User: The target is a Rieske 2Fe-2S domain-containing protein from Mucilaginibacter.

Target sequence: MKGFTQIQGNIFVEPCKDCGERPVVEQQKGLFIVRCPKHDSHYQTKPGFVDINDWNLKNKVHTSLGATDTKPSKEAS

Starting antibody Fv, numbered sequentially along each chain: VH: EVQLVESGGGLVQPGGSLRLSCAASGFDIDDYATHWVRQAPGKGLEWVGAINVEDDYLNYADSVKGRFTISADTSKNTAYLQMNSLRAEDTAVYYCARIEDEYLTFSFSYWGQGTLVTVSS VL: DIQMTQSPSSLSASVGDRVTITCRASQVIINFLAWYQQKPGKAPKLLIYAYDKLASGVPSRFSGSGSGTDFTLTISSLQPEDFATYYCQQLSSNRLTFGQGTKVEIK

Computed backbone of the complex, before any changes:
Amino acid sequence: MKGFTQIQGNIFVEPCKDCGERPVVEQQKGLFIVRCPKHDSHYQTKPGFVDINDWNLKNKVHTSLGATDTKPSKEAS
Amino acid sequence: EVQLVESGGGLVQPGGSLRLSCAASGFDIDDYATHWVRQAPGKGLEWVGAINVEDDYLNYADSVKGRFTISADTSKNTAYLQMNSLRAEDTAVYYCARIEDEYLTFSFSYWGQGTLVTVSS
Amino acid sequence: DIQMTQSPSSLSASVGDRVTITCRASQVIINFLAWYQQKPGKAPKLLIYAYDKLASGVPSRFSGSGSGTDFTLTISSLQPEDFATYYCQQLSSNRLTFGQGTKVEIK
């Protein structure tokens, strides 16, 4: 029942934050996971639709101040 | 060999309730998500919601959240759509559907014949 | 939400015509776009999966193409059994959506 589908190159996806690999889509009997192609222990989205937004949020490498402050400041990335 | 058969459609008054069934054969419904898709007379297709028992997946379209409940009885290999607080705009043919697992994409290869729900005074 | 807009809403054609139906997404989508054929009183039938791949048992006169936001179903030589309504379908993070349909009628 496992199989991986590649996400076409013109769709932006963050690389896996732990290993740098481009994520793949895994089908689990009518539900889908976005996941690292190599490691089961790296982040996987919850089974459902293809949730690229969640994958990108969880794998984004932060290069500026977080959004916890109420007063934005000038940023450099 | 994969078959889906809907039943339980009929005429119901606004505000009423109805339970639809989707009987599956040729596969085990706790292994696959069962999707509900409806089509109002003369209109297009609208996804309603889905259940996968093994993954604890349950999701609904915004148009039916709070009014419809999807469930399954794996011992009967049957999924259910409980429809409450029915409105005229819920009038439709209701299909259950399953995706094709050989294609590894989200596409519905298996559909039931549909069951008509008419919500009218 | 991603809206799927089909064009045209209906068309009239003769047996043997080349027919082209388009489906436009409101934003770039992954290649899980599908096309379905539906005849009156019947459930939809899958024609094309993954935007350009032919489902099992579907005649080779059907083809799919496109990328990004614009997708096309082509019937190279229309047959009597091809008069039907056609729907595209996509999914997004939050929603599975269908186009509004294109009815293909006998001229």

Expert: All structures and outcomes here come from computational predictions of the binding interface, not from measurements.

User: If we make heavy-chain T105S, do we lose predicted affinity?

Expert: No, we gain it. In CDR-H3, threonine and serine both only graze the target's Q27 and F32, so the contacts do not explain the gain from removing a methyl group. T105S enters the parent sequence, the best design so far.

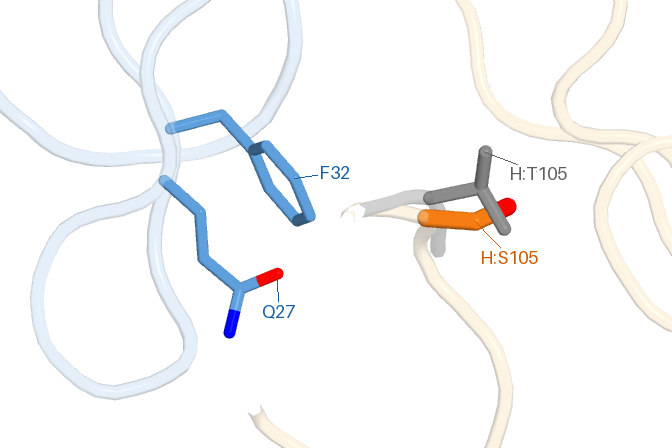
Heavy-chain T105S near target Q27 and F32, with the old side chain in gray, the new one in orange and target residues in blue. Each close-up shows one of several predicted models, with close polar atoms joined by dashes; a bond that most other predictions lack is treated as absent in the text.

User: Evaluate the effect of heavy-chain D31E on affinity for the target.

Expert: There is no discernible effect on predicted affinity. In the parent sequence, this CDR-H1 aspartate hardly reaches target K29, whereas the longer glutamate forms a salt bridge with it. Light-chain N31 stops packing against target Q8, which may offset that gain. The mutation is not kept.

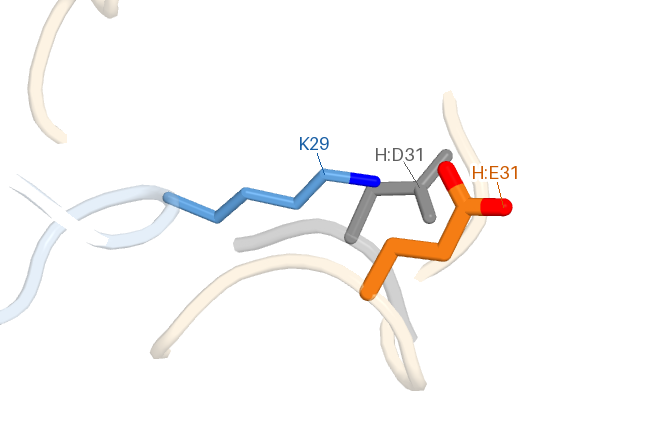
Heavy-chain D31E beside target K29.

User: If light-chain L91G went into the binder, would the complex be more or less stable?

Expert: About equally stable, as modelled. The CDR-L3 leucine rests against target F49, while glycine only brushes target V50, and light-chain N31 loses its packing on target Q8. However, heavy-chain H35 and Y57 now meet F49, and the heavy-chain E100 backbone hydrogen-bonds to target Q27, perhaps compensating. L91 stays.

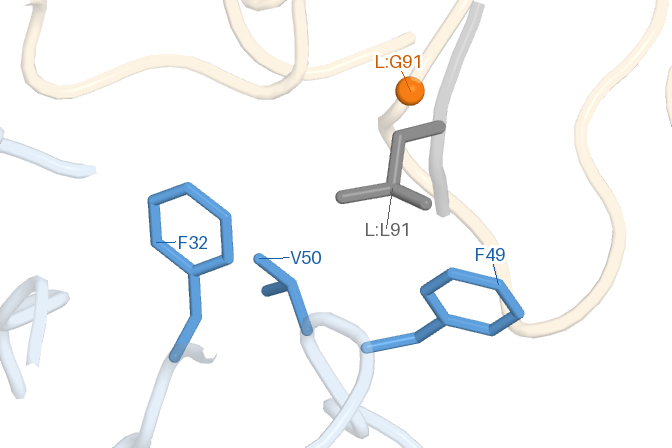
Light-chain L91G with target F32, F49 and V50.

User: Is the light-chain I30T/F32K/S93V variant going to bind the target worse?

Expert: Yes, it is predicted to bind far worse, and no reliable pose emerges. In the parent's CDR-L1, I30 contacts target I11 and V50, and F32 lies against target T5, V25, F32 and V50. S93, in CDR-L3, only skims the target from V50 to N53. Putting a polar threonine and a charged lysine on a largely hydrophobic patch is a plausible cause, but this trial cannot separate the three mutations. None is kept.

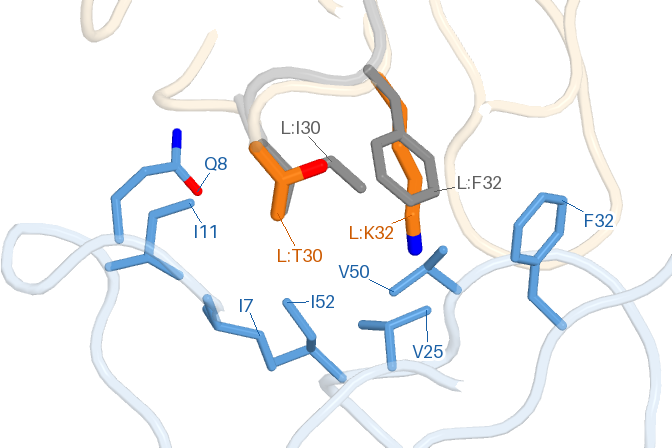
Light-chain I30T/F32K, laid onto the earlier design's pose, with target I7, Q8, I11, V25, F32, V50 and I52.

User: If we make light-chain L96W, do we lose affinity?

Expert: Yes, predicted affinity falls sharply. The CDR-L3 leucine sits against target F49, but the tryptophan variant cannot be placed on the target with confidence. Its much larger ring may crowd the space that F49 occupies, though there are no dependable new contacts to confirm this. L96 stays.

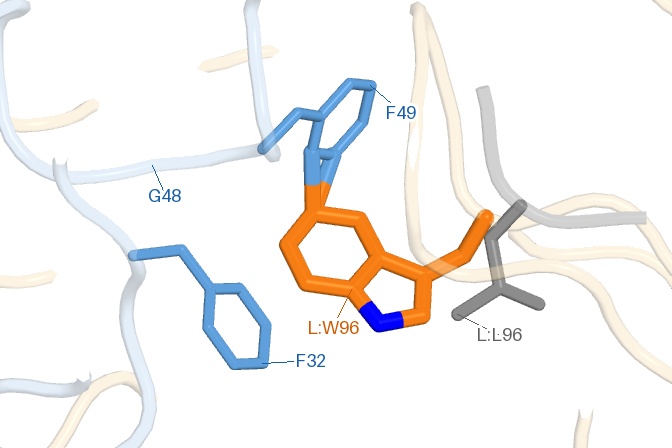
Light-chain L96W with target F32, G48 and F49.

User: Evaluate the effect of light-chain F32L on affinity.

Expert: Predicted affinity decreases greatly. Phenylalanine spans target T5, V25, F32 and V50, whereas leucine retains only T5. A new hydrogen bond from the heavy-chain S105 backbone to target Q27 does not make up for it. Hydrophobicity alone seems insufficient, and the patch probably needs the broad aromatic ring, which the earlier lysine also lacks. The parent sequence keeps its phenylalanine.

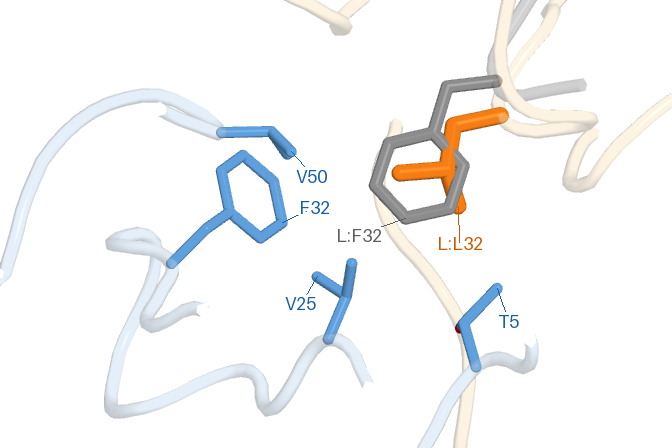
Light-chain F32L with target T5, V25, F32 and V50.

User: With heavy-chain Y57G, would the complex be more or less stable?

Expert: Less stable, by prediction. The CDR-H2 tyrosine covers target L31 and G48, while glycine makes no lasting contact. Heavy-chain A33 also lets go of L31, although heavy-chain H35 and L104 gain packing on target F49 and Q27, respectively. Uncovering the nonpolar L31 is the likely cost, and the mutation is dropped.

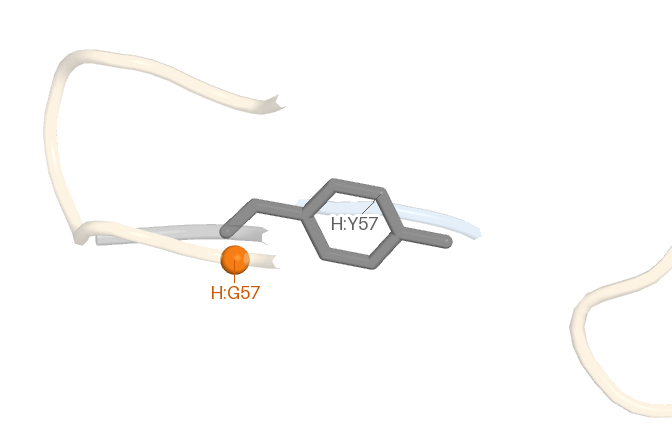
Heavy-chain Y57G, with the old binder laid onto the new pose and no target residue close enough to draw.

User: Is the variant with heavy-chain N52Q/Y57F and light-chain N94S going to bind worse?

Expert: No, it is predicted to bind better. In CDR-H2, Q52 packs against target L31 as asparagine does, and F57 keeps L31 and G48 while adding target F49. In CDR-L3, S94 gives up the asparagine's packing on target F49 and D51 and its hydrogen bond to D51, leaving only a faint touch on F49.

Elsewhere, heavy-chain D31 gains packing and a salt bridge with target K29, light-chain S93 hydrogen-bonds to the target's I52 backbone, and light-chain L96 leaves F49. A ring at heavy-chain 57 appears to suit this nonpolar surface, but no single mutation can be credited. All three join the parent sequence.

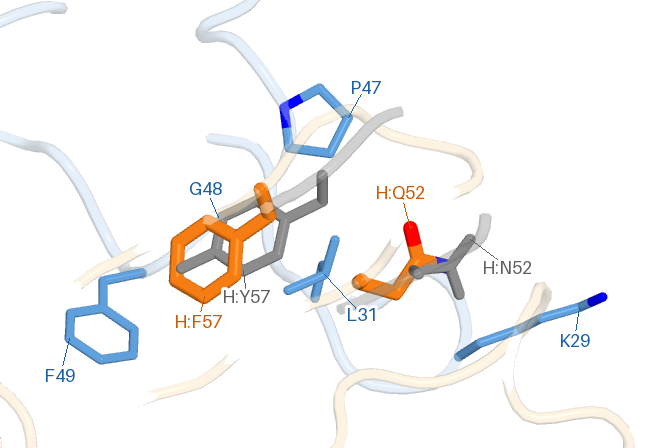
Heavy-chain N52Q/Y57F with target K29, L31, P47, G48 and F49.

User: If we make heavy-chain D55F, do we lose affinity?

Expert: No, we are predicted to gain it. The CDR-H2 aspartate contacts target L31 and P47, and phenylalanine extends that contact to Q28 and K29. A ring probably suits the leucine and proline better than a carboxylate, which is costly to shield from water.

The contacts around target K29 also shift: heavy-chain Q52 hydrogen-bonds to its backbone and heavy-chain E54 gains packing and a salt bridge, while heavy-chain D31 and Y32 stop packing against it. The heavy-chain L104 backbone loses a hydrogen bond to target Q27. D55F is carried forward.

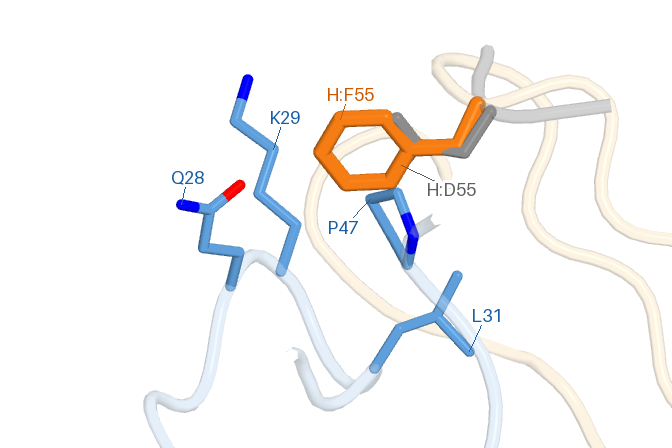
Heavy-chain D55F with target Q28, K29, L31 and P47.

User: Evaluate the effect of light-chain N31H on affinity.

Expert: The prediction shows no discernible effect. Like the CDR-L1 asparagine, histidine packs against target Q8 and hydrogen-bonds to it, although a further bond from the binder's backbone is lost. Either polar side chain seems an adequate partner for this glutamine. N31 stays.

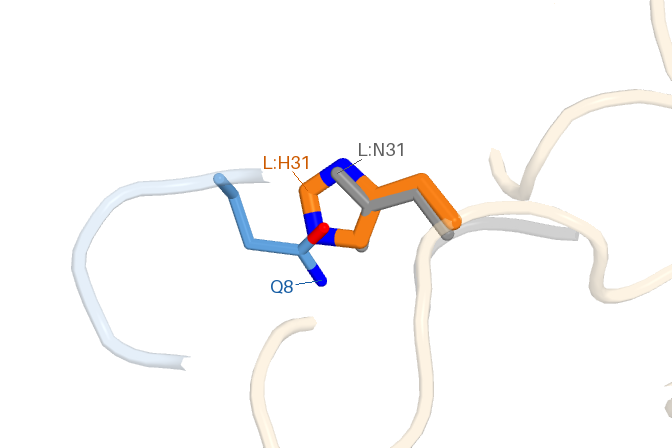
Light-chain N31H beside target Q8.

User: If light-chain S93N went in, would the complex be more or less stable?

Expert: It is expected to be about equally stable. The CDR-L3 serine hydrogen-bonds to the backbone of target V50 and I52 and contacts D51 and N53. Asparagine preserves only the I52 bond and the N53 contact, which appears to be enough. The parent sequence is unchanged.

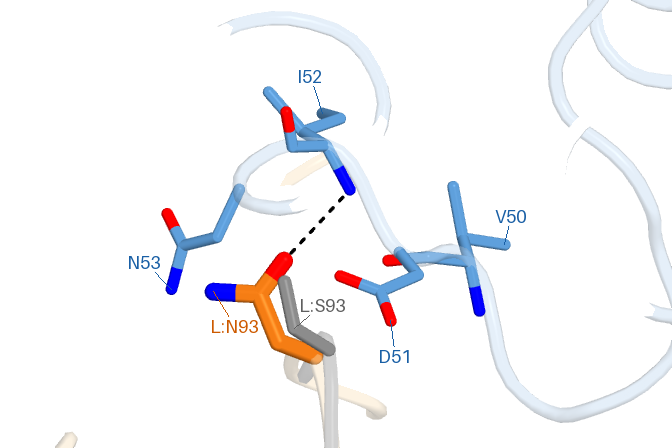
Light-chain S93N with target V50, D51, I52 and N53.

User: Is the heavy-chain Y32H/I99D/F106H variant going to bind worse?

Expert: No, about equally in the prediction. In CDR-H1, tyrosine grazes target K29 and G30, and histidine only K29. In CDR-H3, D99 keeps target G30 but loses target F32, while H106 keeps that F32 but loses target F49. Light-chain N31 loses a hydrogen bond to target Q8, and light-chain S93 loses its bonds to the target backbone.

In exchange, heavy-chain A33 forms a backbone-to-backbone hydrogen bond with K29 and packs against G30, and heavy-chain Q52 packs against K29. These gains may balance the losses, though the individual effects are unknown. None of the mutations is kept.

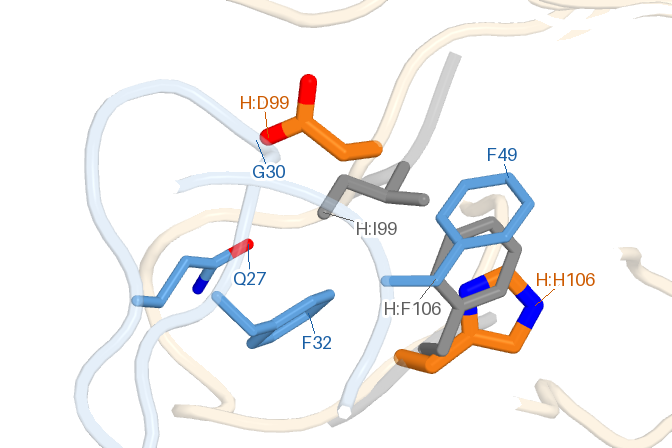
Heavy-chain I99D/F106H with target Q27, G30, F32 and F49.

User: If we make heavy-chain E54D, do we lose affinity?

Expert: No, predicted affinity is kept. Both acids pack against target K29 from CDR-H2 and form a salt bridge with it, so either length seems to serve. Heavy-chain A33 gains a backbone hydrogen bond with K29, while heavy-chain D31 loses its salt bridge and heavy-chain F106 leaves target F49. E54 stays.

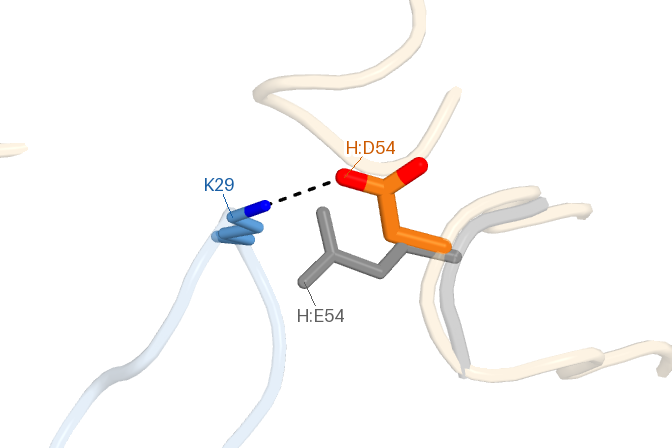
Heavy-chain E54D beside target K29.

User: Evaluate the effect of light-chain S93T on affinity.

Expert: Computed affinity is essentially unchanged. Threonine retains the contacts with target D51 and N53, but a backbone-to-backbone hydrogen bond with target V50 replaces the serine's bonds to V50 and I52. Light-chain N31 also loses a hydrogen bond to target Q8. As with asparagine, the position seems to tolerate different bonding arrangements. S93 stays.

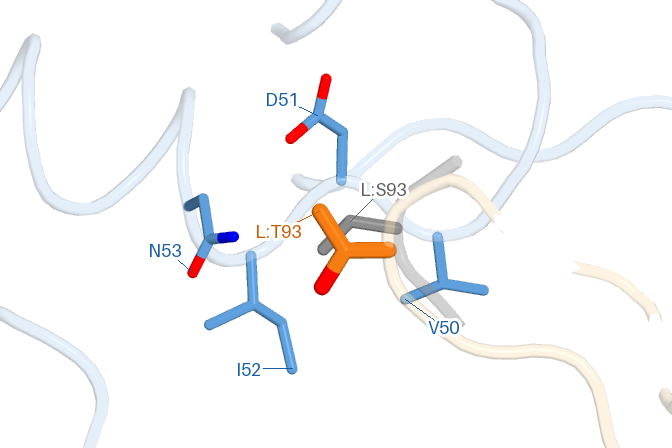
Light-chain S93T with target V50, D51, I52 and N53.

User: With light-chain I30L, would the complex be more or less stable?

Expert: About equally stable, as predicted. Leucine keeps this CDR-L1 position's contacts with target I11 and V50 and adds I52, while heavy-chain F106 loses target F49. Both aliphatic shapes appear to fit the hydrophobic patch. The mutation is not kept.

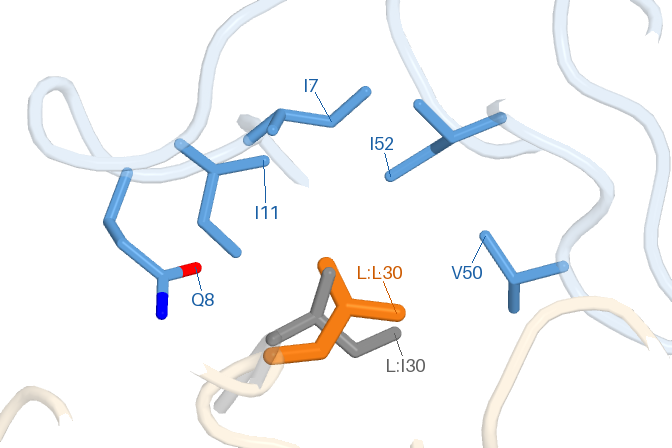
Light-chain I30L with target I7, Q8, I11, V50 and I52.

User: Which design is best overall, and what does this target want from a binder?

Expert: The best design carries heavy-chain N52Q/D55F/Y57F/T105S and light-chain N94S. It is predicted to bind far better than the starting antibody, with a confidently modelled interface.

Final sequence: VH: EVQLVESGGGLVQPGGSLRLSCAASGFDIDDYATHWVRQAPGKGLEWVGAIQVEFDFLNYADSVKGRFTISADTSKNTAYLQMNSLRAEDTAVYYCARIEDEYLSFSFSYWGQGTLVTVSS VL: DIQMTQSPSSLSASVGDRVTITCRASQVIINFLAWYQQKPGKAPKLLIYAYDKLASGVPSRFSGSGSGTDFTLTISSLQPEDFATYYCQQLSSSRLTFGQGTKVEIK

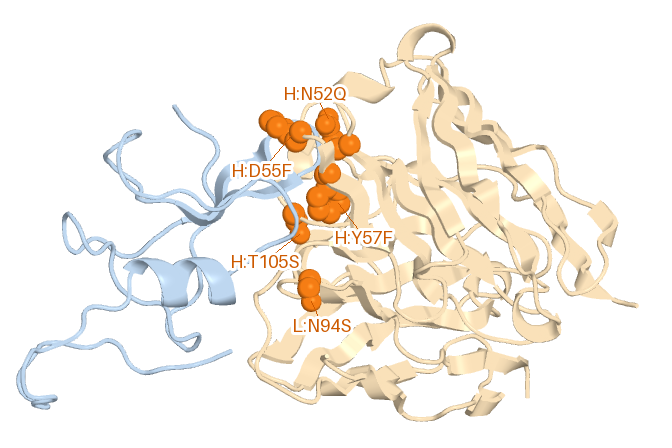
The final complex, with the target in pale blue, the binder in pale orange and side chains that differ from the start as orange spheres.

The predictions favor aromatic cover on two largely nonpolar patches. Light-chain F32 lies over target V25, F32 and V50, with isoleucine or leucine at light-chain 30 against target I11 and V50. Heavy-chain F55 and F57 cover target L31, extending to P47 and F49, respectively.

Around these patches, the favored design has an acid at heavy-chain 54 for target K29, a polar residue at light-chain 31 for target Q8, and a small polar residue at light-chain 93 for the backbone around target V50 and I52. Similar side chains do about as well at those positions. Serine is preferred to threonine at heavy-chain 105, for reasons the contacts leave unclear.

The predictions argue against losing the ring at light-chain 32, stripping heavy-chain 57 down to glycine, or putting a bulky tryptophan at light-chain 96 beside target F49.